The target is an HPr family phosphocarrier protein from Bacillaceae.

Target sequence: MNNLIELEVMLTEKQTVVELSQCLQSYKAEIYLQKVLNGVVHEVNLKSLLGLINVRLKNGDHVTVFAEGPEAAGAVQAVAAFLSGKQRS

Starting nanobody, numbered sequentially along the chain: QVQLQESGGGLVQAGGSLRLSCAASERTSGMRYMGWFRQGPGKEREFAAAIRVRINREYYADSVKGRFTISRDNDKNTVYLQMNSLKPDDTAVYYCAAPRKGPVTSFQDPSDYSYWGQGTQVTVSS

Predicted structure:
Amino acid sequence: MNNLIELEVMLTEKQTVVELSQCLQSYKAEIYLQKVLNGVVHEVNLKSLLGLINVRLKNGDHVTVFAEGPEAAGAVQAVAAFLSGKQRS
Amino acid sequence: QVQLQESGGGLVQAGGSLRLSCAASERTSGMRYMGWFRQGPGKEREFAAAIRVRINREYYADSVKGRFTISRDNDKNTVYLQMNSLKPDDTAVYYCAAPRKGPVTSFQDPSDYSYWGQGTQVTVSS
Repeated sequence: MNNLIELEVMLTEKQTVVELSQCLQSYKAEIYLQKVLNGVVHEVNLKSLLGLINVRLKNGDHVTVFAEGPEAAGAVQAVAAFLSGKQRS
Repeated sequence: QVQLQESGGGLVQAGGSLRLSCAASERTSGMRYMGWFRQGPGKEREFAAAIRVRINREYYADSVKGRFTISRDNDKNTVYLQMNSLKPDDTAVYYCAAPRKGPVTSFQDPSDYSYWGQGTQVTVSS
């Protein structure tokens, strides 16, 4: 499946999760992130700003990002670019 | 509303194998994930395995890793649990479960599941 990537979070000081959530709203896809916290896998919808804030992404976190839908591959690439510090604010 | 029916339980000697099936009344591809839980004598219901639908990612409790394998057949609306190297401690009622619609944040937590089968008994004798 080409709609899944594992990555290490590397956000710049100029990036916010609000920008990520806003960027993703236009994609025709369901977009998810999984993070292991205290031995438990937590999955959040990346279009949900509240969910994204509650997962508390920090630099150095290892996460799995995947998407489902007609634009899933583009959505995964957009998230990967943002979380690796390549997406401009 | 989805209805779930487990099958394949029974009595087996330690070291043996069983394959559990869970038939769903609706397409499993419309669900984000499906899980297997178990409840041993005098214990609370605990997570055994889950599969994240469409990406086919599998998750296991530490107590069953390497011995149990979850899988699904989308065409038959069925999820399976292959249980190998069974131990007496695996004795339990095994439940298939499906999540409610909405944003679910953990698939290891029974409270995130709204649809449950009636369970199938697995008994492992020494």

All structures and binding effects described here come from computation, not measurement.

## Round 1: R52E

Binder R52, in CDR2, forms salt bridges with target E43 and E68 and rests against E43 and F66. What happens if R52E reverses its charge?

The change is predicted to impair binding, and the starting design remains the incumbent. The variant cannot be placed reliably on the target, probably because an acid now faces two other acids.

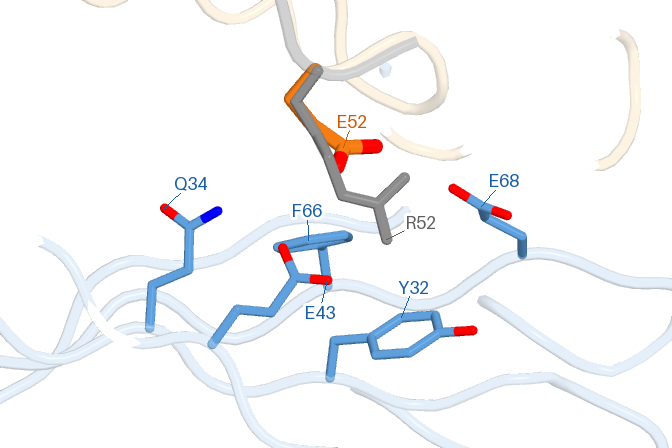
R52E overlaid on the earlier pose near E43, F66 and E68, with the old side chain gray, the new one orange and target residues blue. These views use one predicted model apiece and draw its polar contacts as dashes; the text follows the consensus of the predictions, so the two can differ.

## Round 2: V104Y and S106T

In CDR3, binder V104 only grazes target E43, and S106 brushes V40 and V41. What do V104Y and S106T do together?

The pair is predicted to boost binding greatly, and both changes enter the incumbent. Y104 hydrogen-bonds to target H42 and packs against H42, N54 and V55, while T106 meets V40 and H42. Binder P103 also gains contact with target S48, and F107 with E43. Larger side chains seem to fill unused space, though this round cannot divide the credit.

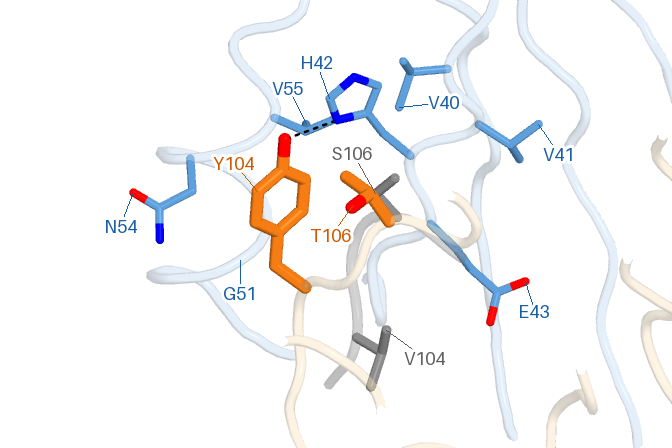
V104Y and S106T near target V40, H42, N54 and V55.

## Round 3: Y59H

Binder Y59, in CDR2, hydrogen-bonds to target Q34 and leans on V41. How does the smaller polar ring of Y59H compare?

This variant is expected to be a much weaker binder and is dropped. H59 keeps the V41 contact but loses the hydrogen bond, probably because histidine cannot reach as far as tyrosine's hydroxyl.

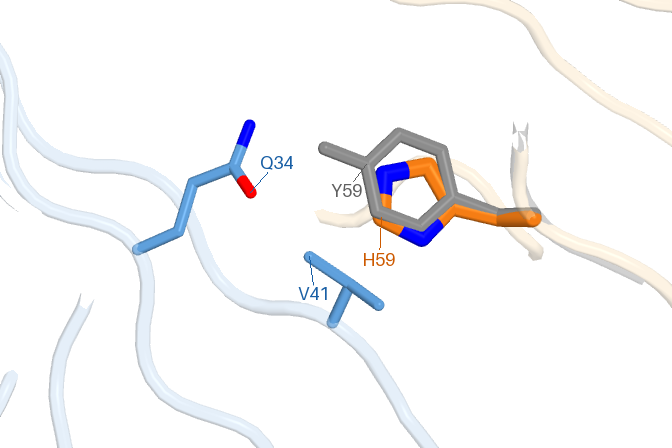
Y59H beside target Q34 and V41.

## Round 4: Y59L

What if Y59L puts a purely hydrophobic side chain where the binder's tyrosine meets target Q34 and V41?

Leucine is predicted to diminish binding, so Y59 stays. L59 still touches V41 but cannot bond to Q34, and binder R57 loses contact with target L4. Both replacements suggest that the hydrogen bond matters; leucine may cost less because it suits the nonpolar V41.

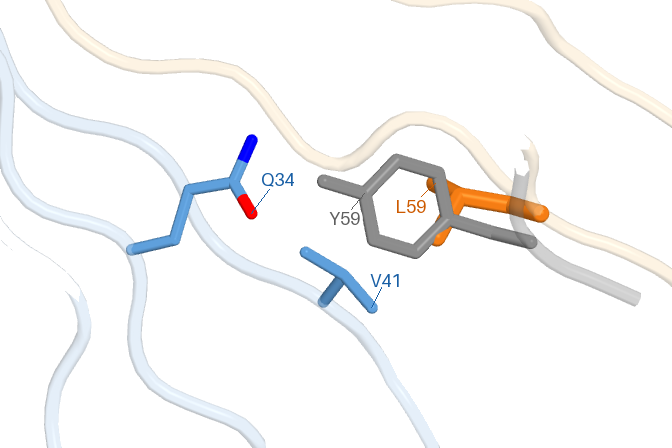
Y59L beside target Q34 and V41.

## Round 5: I55V

Binder I55, in CDR2, sits against target L4 and F66. What follows when I55V removes one carbon?

The change is predicted to destabilize the complex and is not kept. The valine retains F66 but trades L4 for the polar N2. Binder F107 gains contact with target Q34, while P103 leaves S48. Isoleucine's extra length probably covers this hydrophobic patch better.

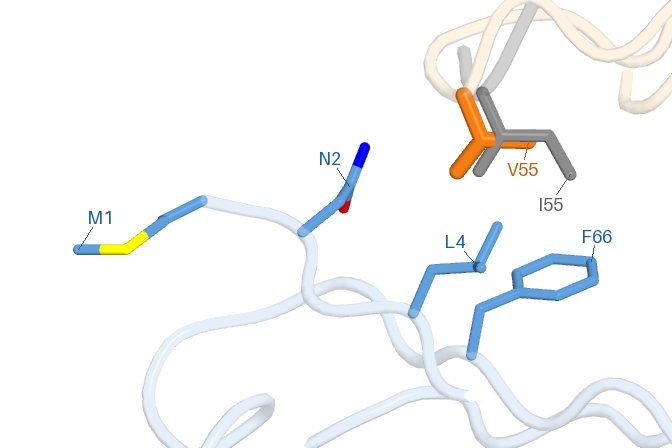
I55V among target M1, N2, L4 and F66.

## Round 6: I55T and Y104S

Binder I55 contacts target L4 and F66, while Y104 engages target H42, N54 and V55. How do the small polar residues of I55T and Y104S fare?

Together they are predicted to impair binding severely, and both are discarded. No dependable pose emerges. Removing hydrophobic surface from two loops at once is a plausible cause, but their shares cannot be separated here.

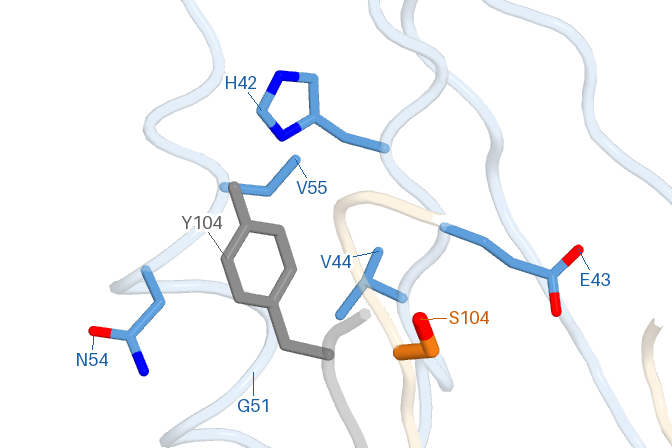
Y104S, one of the two changes, overlaid on the earlier pose near target H42, N54 and V55.

## Round 7: R52Q

Binder R52 pairs with target E43 and E68 alongside F66. What does the polar but neutral R52Q do?

It is predicted to destabilize the complex strongly, so R52 stays. The binding pose becomes uncertain. Since glutamine brings no charge repulsion, the two changes here suggest a need for arginine's positive charge, its reach, or both.

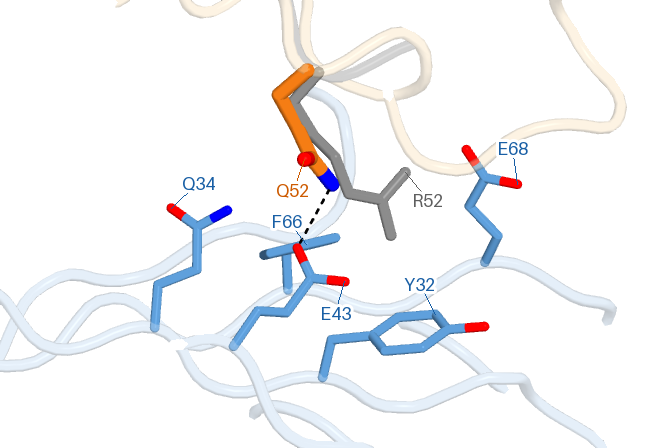
R52Q near target E43, F66 and E68.

## Round 8: Y104W and Q108L

Binder Y104 bonds to target H42 and touches N54 and V55; Q108, also in CDR3, touches V40 and hydrogen-bonds to the V41 backbone. What comes of Y104W with Q108L?

A much weaker binder is expected, and the incumbent stands. The variant has no reliable placement. Tryptophan may be too bulky, and leucine's side chain cannot hydrogen-bond, but either change could be responsible.

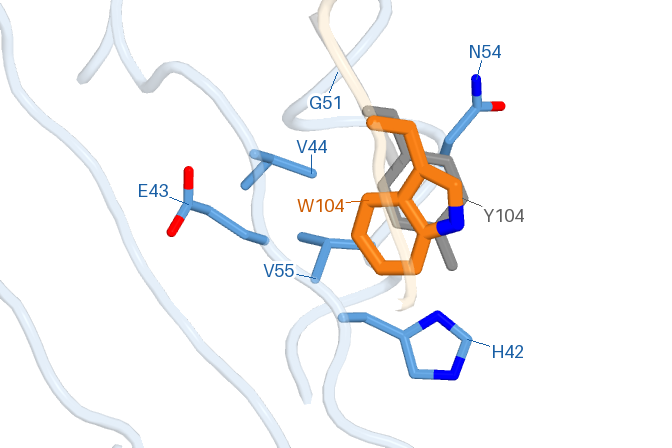
Y104W, one of the two changes, near target H42, N54 and V55.

## Round 9: Y104F

Y104F removes only the hydroxyl from the binder ring that engages target H42, N54 and V55. How does binding respond?

The change is predicted to diminish binding and is set aside. F104 merely skims target E43 and V44. Binder R54 loses its salt bridge to target E68, and P103 its contact with S48. The hydroxyl apparently holds the ring against H42.

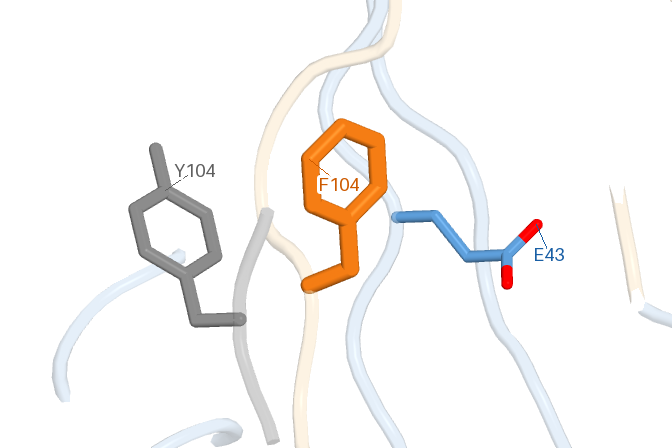
Y104F near target E43.

## Round 10: Y104S

Y104S alone offers a hydroxyl without the ring that the binder lays against target H42, N54 and V55. What is the effect?

Serine is predicted to impair binding, so tyrosine remains. S104 only grazes target E43, binder P103 leaves S48, and F107 and Q108 lose hydrogen bonds to the V41 backbone. Serine is probably too short to reach H42. The milder loss than in round 6 suggests that I55T added to the cost there.

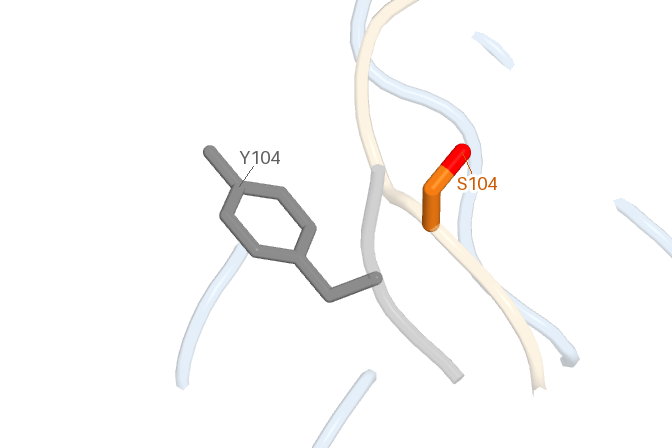
Y104S, with no target residue close enough to be drawn.

## Round 11: R32K

Binder R32, in CDR1, lies against target Y32 and forms a salt bridge with E43. How does R32K, with the same charge, compare?

Lysine is expected to make a weaker binder and is not adopted. Both contacts survive, although binder R57 loses touch with target L4. The contacts offer little explanation; arginine's flat, charged end may simply fit the tyrosine ring better.

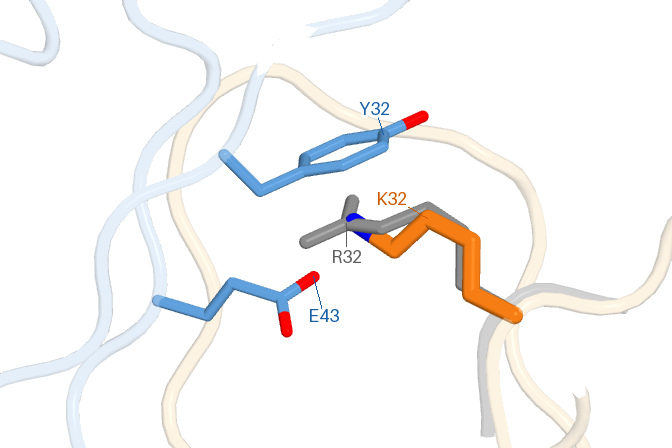
R32K beside target Y32 and E43.

## Round 12: R32I and P103F

Binder R32 meets target Y32 and E43, while P103, in CDR3, touches S48 and shares a backbone hydrogen bond with N45. What do R32I and P103F do?

They are predicted to diminish binding sharply, and neither is kept. The pose cannot be established. Isoleucine cannot form the salt bridge, and phenylalanine may crowd or reshape the loop, but the individual effects are unknown.

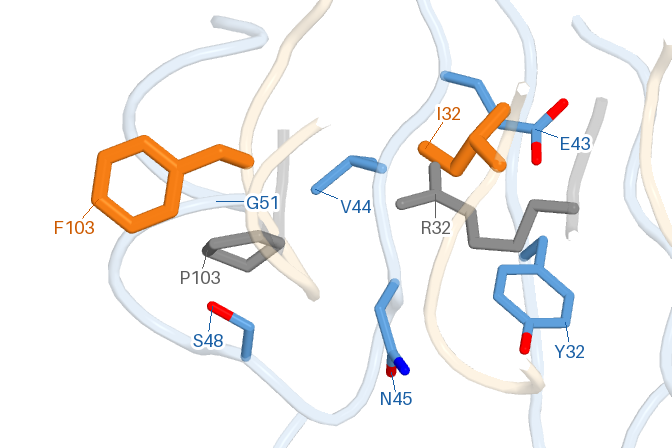
R32I and P103F near target Y32, E43, N45 and S48.

## Round 13: Y104T

What if Y104T places a branched, hydroxyl-bearing residue where the binder's tyrosine meets target H42, N54 and V55?

The complex is predicted to be destabilized, leaving the incumbent in place. T104 contacts target V44 instead. Binder P103 loses S48, and F107 loses both E43 and its backbone bond to V41. With rounds 9 and 10, this suggests that ring and hydroxyl are needed together.

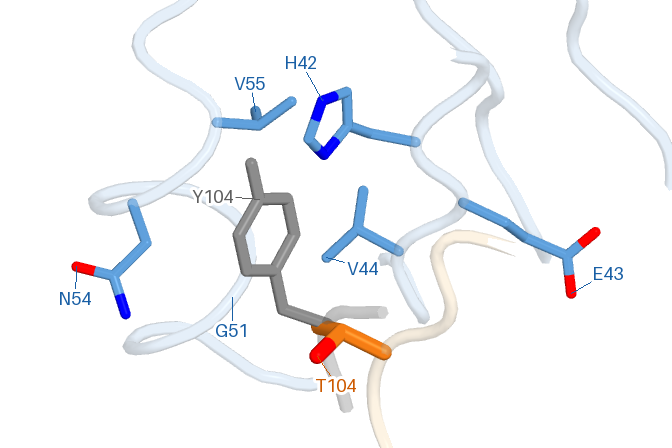
Y104T near target H42, V44, N54 and V55.

## Round 14: R54D

Binder R54, in CDR2, rests on target E68 and forms a salt bridge with it. What is the effect of R54D?

Aspartate is predicted to impair binding heavily and is rejected. D54 still touches E68, so repulsion probably replaces attraction. Binder P103 also loses contact with target S48.

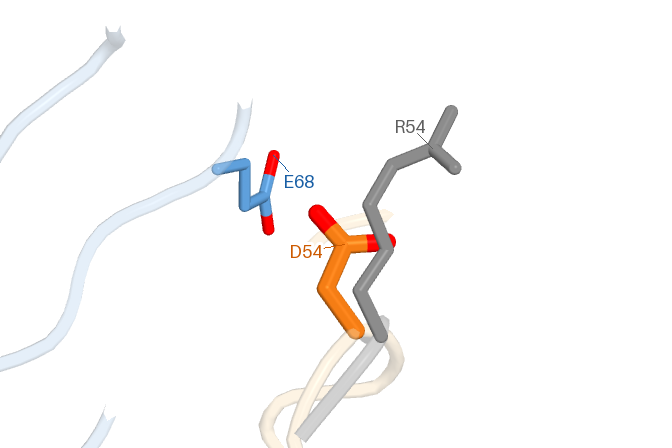
R54D beside target E68.

## Round 15: R54Y

What if R54Y exchanges the binder's salt bridge to target E68 for a neutral aromatic residue?

Tyrosine is predicted to improve binding and joins the incumbent. Y54 packs against target M1, A67 and E68, hydrogen-bonding to N3 and the A67 backbone, while binder I55 gains contact with M1. This broader fit apparently outweighs the salt bridge, without aspartate's repulsion.

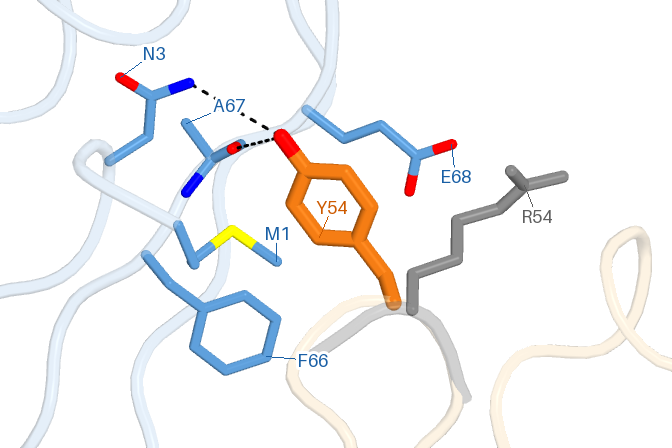
R54Y among target M1, N3, F66, A67 and E68.

## Round 16: P110E

Binder P110, in CDR3, has no consistent contact with the target. What does P110E do?

The change is predicted to stabilize the complex and is kept. E110 makes no lasting contact either. Binder R57 loses target L4, F107 its backbone bond to V41, and Q108 its packing against V40. These contacts do not explain the gain; an indirect effect on loop shape is possible.

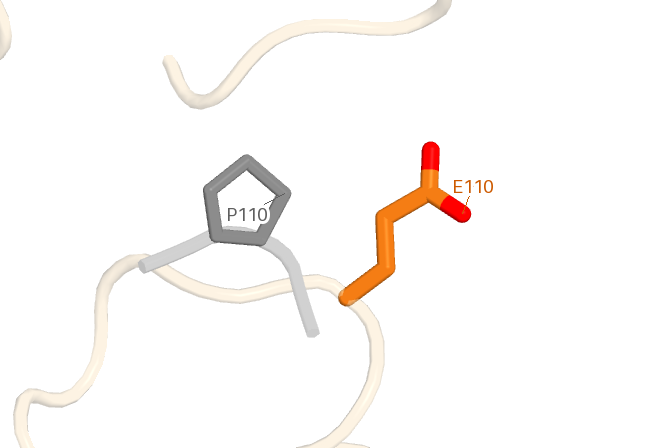
P110E, with no target residue close enough to be drawn.

## What the target favors

The best design combines R54Y, V104Y, S106T and P110E, and is expected to be a much stronger binder than the starting nanobody.

Its sequence: QVQLQESGGGLVQAGGSLRLSCAASERTSGMRYMGWFRQGPGKEREFAAAIRVYINREYYADSVKGRFTISRDNDKNTVYLQMNSLKPDDTAVYYCAAPRKGPYTTFQDESDYSYWGQGTQVTVSS

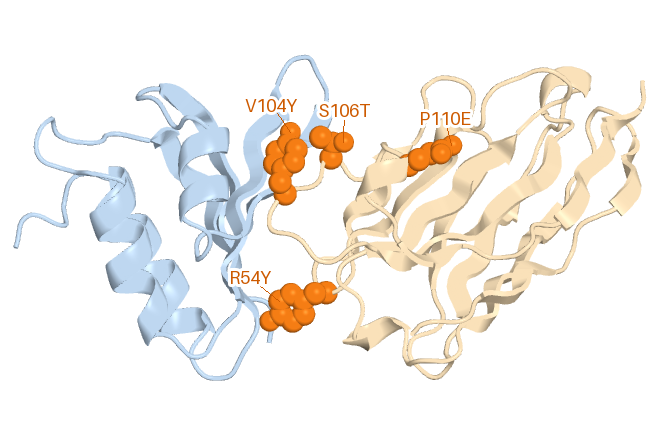
The whole final complex, with the target pale blue, the binder pale orange and the changed side chains as orange spheres.

The predictions favor arginines facing the target's acids: binder R52 at E43 and E68, and R32 at E43 and Y32. Binder R57 also pairs with target E6, though it was never varied. Hydrophobic I55 suits target L4 and F66.

Tyrosines are favored where a ring can both pack and hydrogen-bond: binder Y54 by target M1, F66, E68 and the A67 backbone, Y59 at Q34 and V41, and Y104 at H42. In CDR3, P103 and T105 make backbone bonds to target N45 and E43, while T106 covers V40 and H42. Glutamate is preferred to proline at binder position 110, for unclear reasons.

The predictions argue against acids at binder positions 52 and 54, replacing R32 or R52, shortening I55, and giving up the tyrosine at 59 or 104.